Fitting an antibody to a regulator of ribonuclease activity B domain

A phenylalanine, set between a glutamate and a run of three glycines, marks one loop of the target, a regulator of ribonuclease activity B domain-containing protein from Alteromonadaceae. Nearby lie strands, a helix and the end of the chain, with many acidic side chains among them. The binder is an antibody Fv, numbered sequentially along each chain. All structures and binding effects described here are computed, and none is measured.

Target sequence: MLGIDTFPEDDQTSQILAEMAESGIDLSQEMKIDFIGAFEFKETAEEAIKIVESLVISGRQFETVKLAKPEFGGGVELIASLTLVPTQEVITEIDDAFTTCIENLRGYSDGWGVELEM

Starting antibody: VH: QVQLVQSGAEVKKPGESVKVSCKASGYTGRFSLYHWVRQAPGQGLEWMGWIRDFLFNPQYNEKFKGRVTITADKSTSTAYMELSSLRSEDTAVYYCARTYDGNLYWGQGTTVTVSS VL: DIQMTQSPSSLSASVGDRVTITCKASQNIGNNFAWYQQKPGKAPKLLISSADELDSGVPSRFSGSGSGTDFTLTISSLQPEDFATYFCQQKKYRSLTFGQGTKVEIK

Backbone model:
């Protein structure tokens, strides 16, 4: 059995990437990607900043990690950003590592995205 | 005060798609969210997904995985929800709702009827 | 996912009655909780935010209580305009969930 490729499953990451491409975004370009976590308490979110800043995923680190007040609900959002060429494989790998990190700190992952300003 | 105006009622056949629009006016913060929620006749409220109006970062209820697409156009203050491969059980009122000052504000609803 | 279990599913009451509706969250949500009123053919209307804060213009006969997992909506003296369906909602997580609703009908 030689050269077996893994097909991307029809998952939410693949769906979002397809929607970006359909909107005319050139997925071969580097772009800033935000990974968003949510925490009940500010103190827990503040501790998470340093942990998320130190996270290395296949040689990549987040370029910025900041806190923000969520628009809906209580608590605090953590926004971790880096610049990369977004592929399903890369995004999934980072999202999995980010999510594991956030959940170990009693937070939860709130997805990822790209800012599309006009 | 946020006002949300949705597109008009739709009648569809099974297997077709529907795209509902939701135009917002009023203050929108940096992390403002559009939610989509549906209500089948005589049933409760079912969350479908959300998107921020300045990020391409939709989040979907896994129940609808692969069938729902949520988008936003910041220049027109409009969000869209498209549901594909319609079934008769998708007959419902579809609401958009947007966060403002920690609370949800709801559109008037869009009735989608899926029948043979 | 946070499941919201609302009870009763329906009740019959007369004008002037005291009505109590309960809602239980499957995990602690603090006060990230709201009550909505919905009349036929209308969008839900916010009644109570943060478990116990009446929205602007909501009559004082409505009250909310609870935190954590157990929440209660009370109508102290039911009025004709209060016959409606009531929903609870968690808002701790953005993947929103709602109770199944309580229909309050004329006895």

The starting design has no reliable modelled position on the target. It serves as the first running best, and each mutant is made from the running best and compared with it.

Does heavy-chain F31->Y weaken binding? No, predicted binding looks essentially unaffected. The replacement adds a hydroxyl to an aromatic ring in CDR-H1, but neither version docks convincingly, so there are no contacts to compare. The starting design stays.

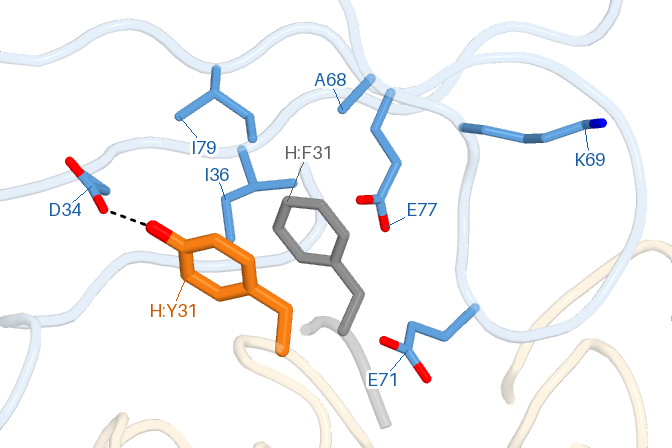
Heavy-chain F31->Y is shown with target residues including I36, E71 and E77, with the old side chain gray, the new one orange and the target's residues blue. In every panel, a dashed line is a polar contact in that particular model; some don't hold up in repeat predictions, and the text doesn't count them.

Relative to the running best, would light-chain K91->E be expected to raise or lower binding? Neither; it would likely leave binding about the same. Reversing this charge in CDR-L3 leaves the placement of the antibody just as uncertain, and the replacement is dropped.

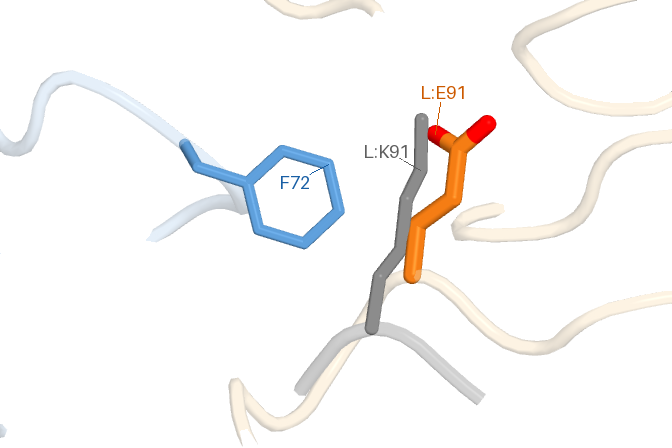
Light-chain K91->E is shown with target F72.

What is the outcome of heavy-chain P58->R for complex formation? Complex formation is predicted to be favoured. The antibody now settles into a credible pose, in which the CDR-H2 arginine lies against target I16 and forms a salt bridge with target E19. Arginine suits this helix, offering a hydrocarbon stem to the isoleucine and a positive tip to the glutamate. Removing proline may also free the loop's backbone. This mutant becomes the running best.

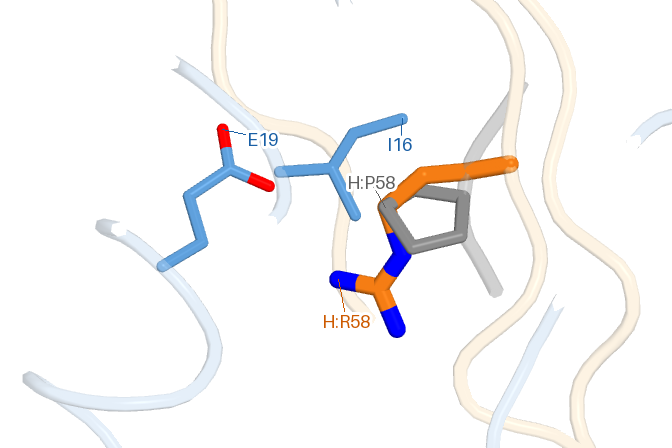
Heavy-chain P58->R is shown with target I16 and E19.

Does heavy-chain L55->Q/R58->W/Q59->M weaken binding? Yes, the prediction is far weaker, and no dependable pose remains. Before these CDR-H2 replacements, the leucine rests on target E115, the arginine engages target I16 and E19, and the glutamine grazes target Q12. Tryptophan cannot supply the salt bridge, which is a plausible cause, though the three effects cannot be separated. None is kept.

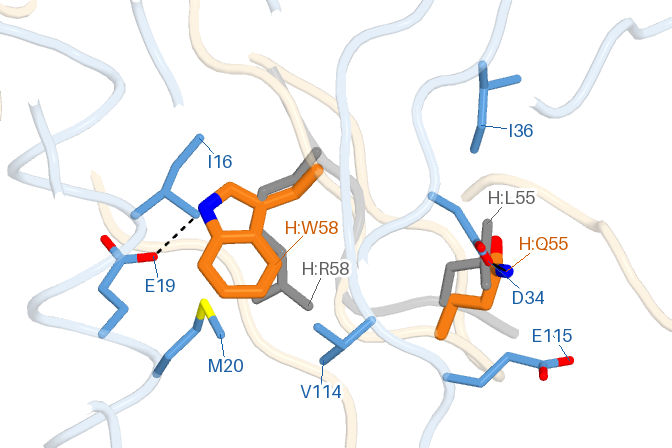
Heavy-chain L55->Q/R58->W is shown with target residues including I16, E19 and E115.

Would heavy-chain N57->W be expected to raise or lower binding? Lower it, most likely, and by a wide margin. This CDR-H2 asparagine hydrogen-bonds to the backbone of target D110 and W112, and with tryptophan the model no longer places the antibody reliably. A bulky ring probably cannot reproduce the bonds that a compact amide makes to a strand. The asparagine stays.

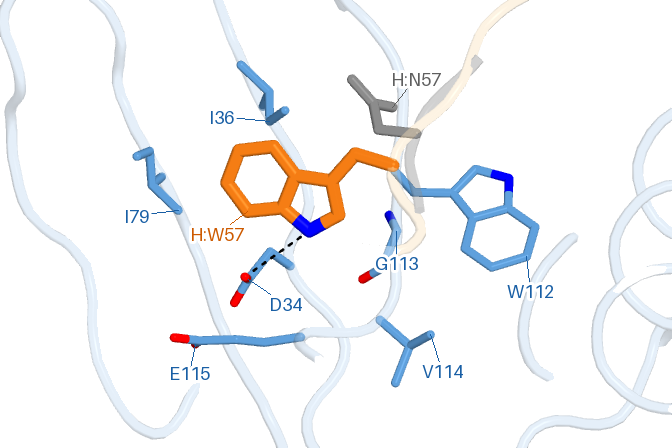
Heavy-chain N57->W is shown with target residues including I36, W112 and G113.

How does heavy-chain N57->R affect complex formation? It is predicted to be strongly disfavoured, again with no trustworthy pose. Arginine can donate hydrogen bonds and its charge might seem to suit target D110, but the asparagine's partners are backbone atoms. The two replacements together suggest that length and geometry matter most here. The running best is unchanged.

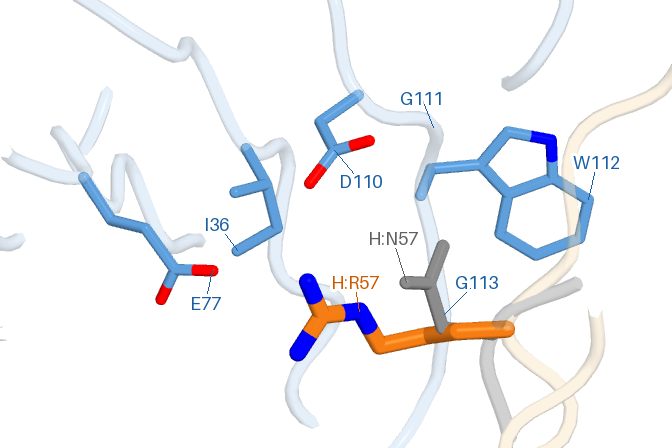
Heavy-chain N57->R is shown with target residues including E77, D110 and W112.

Does heavy-chain L55->N weaken binding? Yes, modelled binding is much weaker. Leucine lies against target E115, while the asparagine mutant has no settled pose. An amide of similar size may be a poor substitute in that packing, but no new contacts are available to test the idea. The replacement is discarded.

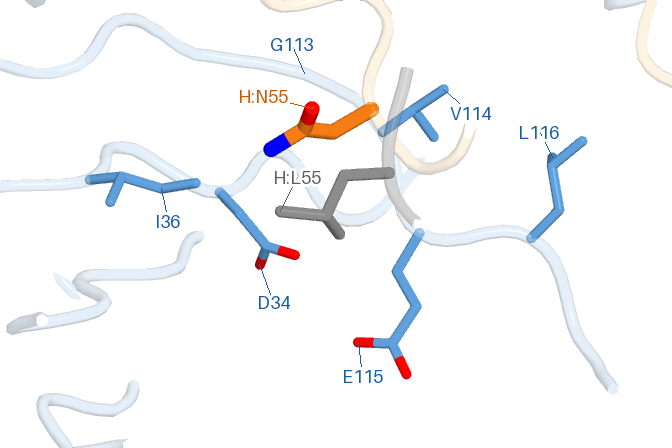
Heavy-chain L55->N is shown with target residues including V114, E115 and L116.

Would heavy-chain L55->S be expected to raise or lower binding? Raise it, most likely. The packing on target E115 gives way to a hydrogen bond between the serine's backbone and that of target V114. Elsewhere, heavy-chain R58 gains a backbone hydrogen bond to target Q12 and heavy-chain T99 meets target E71, while heavy-chain Y60 and K74 lose their packing on target Q12 and M118, respectively.

Since asparagine fares so differently, polarity alone is not the explanation. A very small side chain may let the two backbones approach, whereas the larger amides may offer neither that closeness nor leucine's packing. The serine is carried forward.

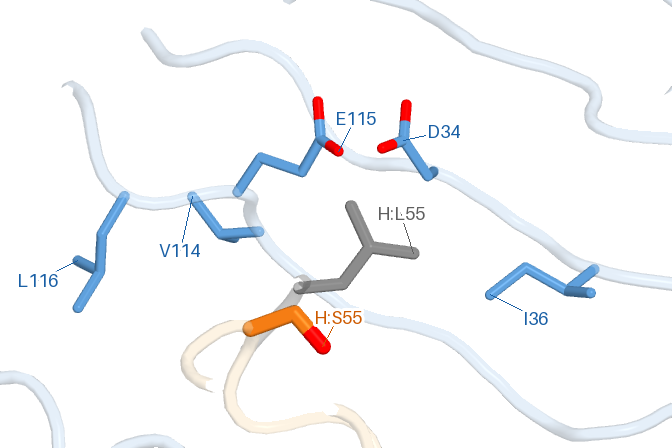
Heavy-chain L55->S is shown with target residues including V114, E115 and L116.

What does heavy-chain G102->N with light-chain N32->Y/Y93->S do to complex formation? The complex is predicted to be favoured. In CDR-H3, the glycine's backbone bond to target E71 is exchanged for a hydrogen bond from asparagine to the backbone of target G73. In CDR-L1, an asparagine bonded to the backbone of target G74 becomes a tyrosine lying across target G73 and G74. In CDR-L3, serine only brushes target Y108, where tyrosine had packed.

Glycines leave their backbone accessible to both amides and flat rings, which may explain the gain, although no one replacement can take the credit. It comes despite the loss of a salt bridge from heavy-chain R52 to target D110 and of the contact between heavy-chain T99 and target E71. All three replacements join the running best.

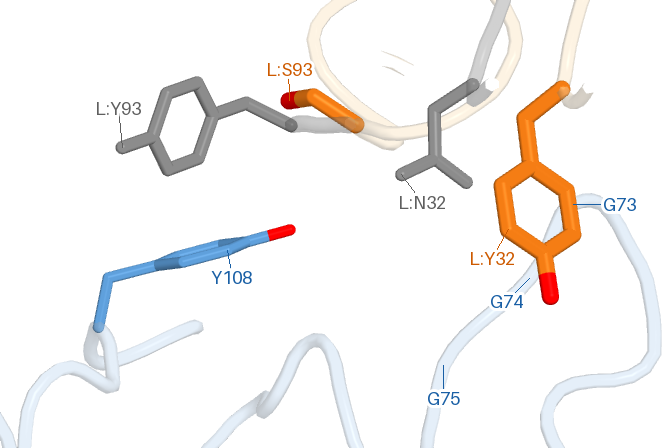
Light-chain N32->Y/Y93->S is shown with target G73, G74, G75 and Y108.

Does heavy-chain F31->K with light-chain K92->F weaken binding? No, it is predicted to strengthen it. The heavy-chain phenylalanine has no lasting contact, whereas lysine reaches target E71 and forms a salt bridge with target E115. The light-chain replacement, in CDR-L3, gives up a salt bridge with target E40, but its ring packs against target E40, G74 and G75, and its backbone bonds to that of G74. Heavy-chain Q59 also shifts its hydrogen bond from the backbone of target D110 to that of S109.

The pair seems to put a positive charge among glutamates and another ring on the glycine loop. Their separate shares are unknown, and both are kept.

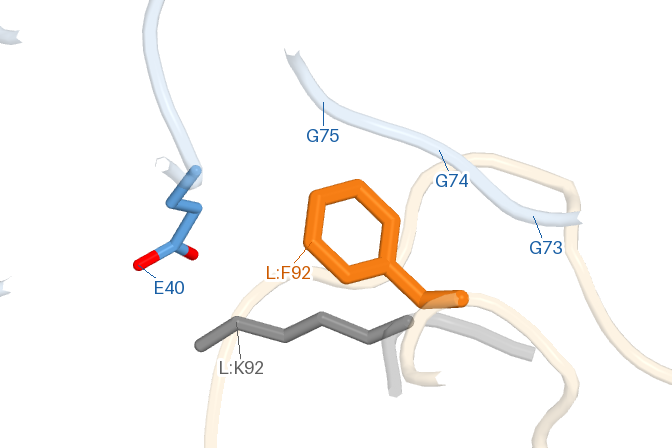
Light-chain K92->F is shown with target E40, G73, G74 and G75.

Would heavy-chain F54->A/T99->S/D101->G be expected to raise or lower binding? Lower it considerably, most likely. The CDR-H2 phenylalanine makes a backbone-to-backbone hydrogen bond with target L116, while alanine only skims target V114, E115 and L116. In CDR-H3, serine packs on target F72 as threonine does, and position 101 has no persistent contact either way. The clearest change is thus at position 54, where the ring may help hold the backbone in place, but that replacement is not tested alone. The mutant is set aside.

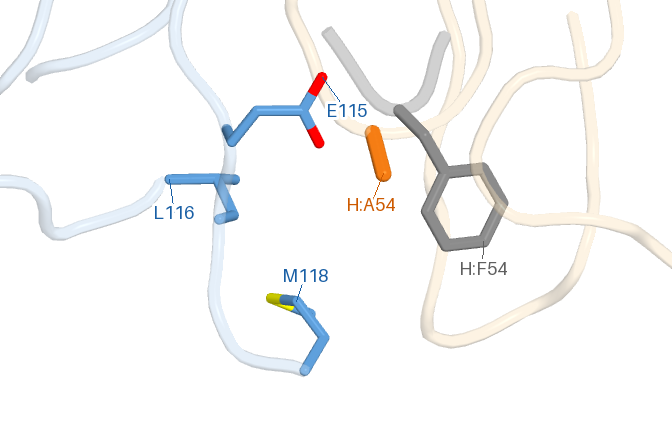
Heavy-chain F54->A is shown with target E115, L116 and M118.

What follows for complex formation from heavy-chain N57->W/N103->D with light-chain D55->Q? It is predicted to be heavily disfavoured, and the pose becomes unreliable. In the running best, heavy-chain N57 fits against target I36, G111 and W112 and bonds to the backbone of target D110. Heavy-chain N103 in CDR-H3 only grazes target F72, and light-chain D55 in CDR-L2 makes no regular contact. Given its earlier effect, the tryptophan is the likeliest cause. None of the three is retained.

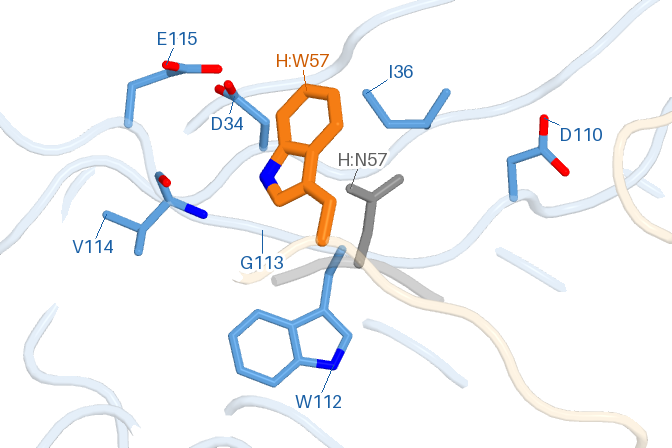
Heavy-chain N57->W is shown with target residues including I36, D110 and W112.

Does heavy-chain N57->W alone weaken the present running best? Yes, predicted binding falls sharply, and again no firm pose emerges. The tryptophan is therefore enough to account for the preceding result. The gains made elsewhere apparently cannot make up for the asparagine's close fit to target I36 and the D110 to W112 strand, so the running best stands.

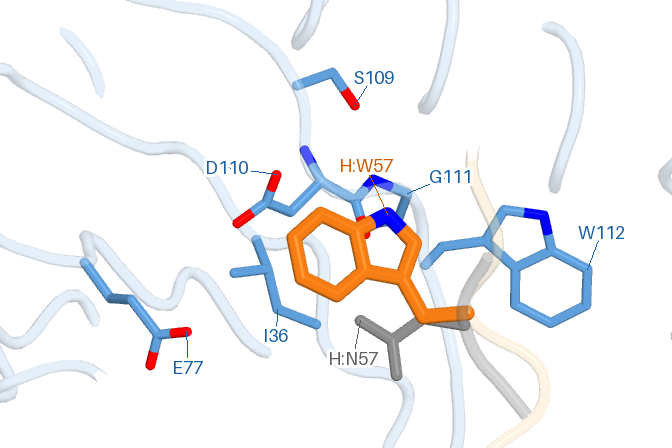
Heavy-chain N57->W, laid onto the earlier design's pose, is shown with target residues including I36, D110, G111 and W112.

Would heavy-chain R30->Y/D101->G with light-chain K91->H be expected to raise or lower binding? Raise it, most likely. In CDR-H1, tyrosine preserves arginine's hydrogen bond to the backbone of target L116 and adds packing on target M118. The glycine lightly touches target E71 and F72, and histidine lies against target F72 as lysine does. Heavy-chain K31 also gains packing on target E115, and heavy-chain K74 bonds to the backbone of target E117.

A ring against methionine and one less negative charge near a glutamate could both help, but neither is isolated. The glycine, also part of an earlier, much weaker mutant, is evidently tolerable in this combination. All three are kept.

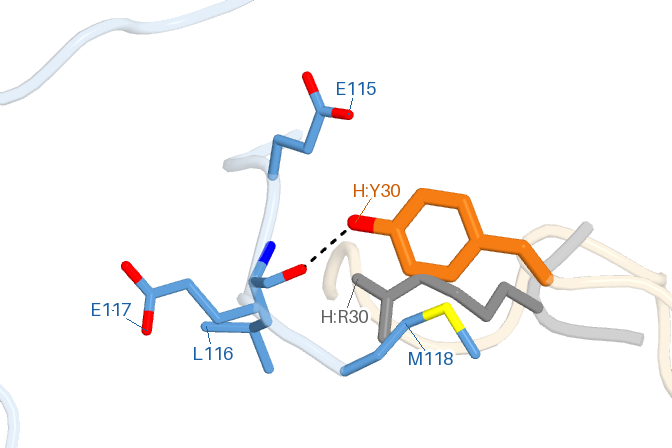
Heavy-chain R30->Y is shown with target E115, L116, E117 and M118.

This last mutant is the best overall, with a confidently modelled interface and far better predicted binding than the start. It carries heavy-chain R30->Y/F31->K/L55->S/P58->R/D101->G/G102->N and light-chain N32->Y/K91->H/K92->F/Y93->S.

Final antibody: VH: QVQLVQSGAEVKKPGESVKVSCKASGYTGYKSLYHWVRQAPGQGLEWMGWIRDFSFNRQYNEKFKGRVTITADKSTSTAYMELSSLRSEDTAVYYCARTYGNNLYWGQGTTVTVSS VL: DIQMTQSPSSLSASVGDRVTITCKASQNIGNYFAWYQQKPGKAPKLLISSADELDSGVPSRFSGSGSGTDFTLTISSLQPEDFATYFCQQHFSRSLTFGQGTKVEIK

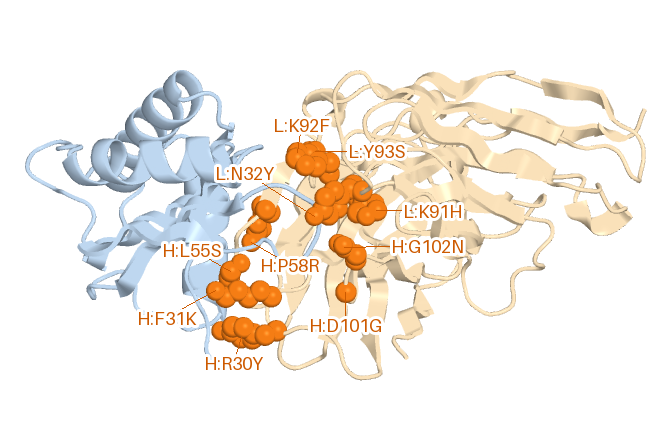
The whole final complex is shown with the target pale blue, the binder pale orange and the side chains that differ from the start as orange spheres.

What does this target want from a binder? The predictions favour a CDR-H2 fitted closely to the backbone from target D110 to L116, with asparagine at heavy-chain 57, a small serine at 55 and, probably, phenylalanine at 54. On the helix they favour arginine at heavy-chain 58 for target I16 and E19. Heavy-chain F56, never varied, covers a largely hydrophobic patch of target I16, M20, I25 and L116.

On evidence from combined replacements, they also favour rings at light-chain 32 and 92 and an amide at heavy-chain 102 for the glycine loop, with tyrosine at heavy-chain 30 for target M118 and lysine at 31 for target E115. In the final model, heavy-chain T99 and L104 and light-chain H91 and L96 surround target F72. Heavy-chain R52 pairs with target E77, and light-chain R94 with target E77 and D110.

The predictions argue against long or bulky side chains at heavy-chain 57 and asparagine at 55 and, less certainly, against removing the ring at 54 or the charge at 58. Positive charge appears useful on this acidic surface where it can reach a carboxylate without displacing a close fit to the backbone.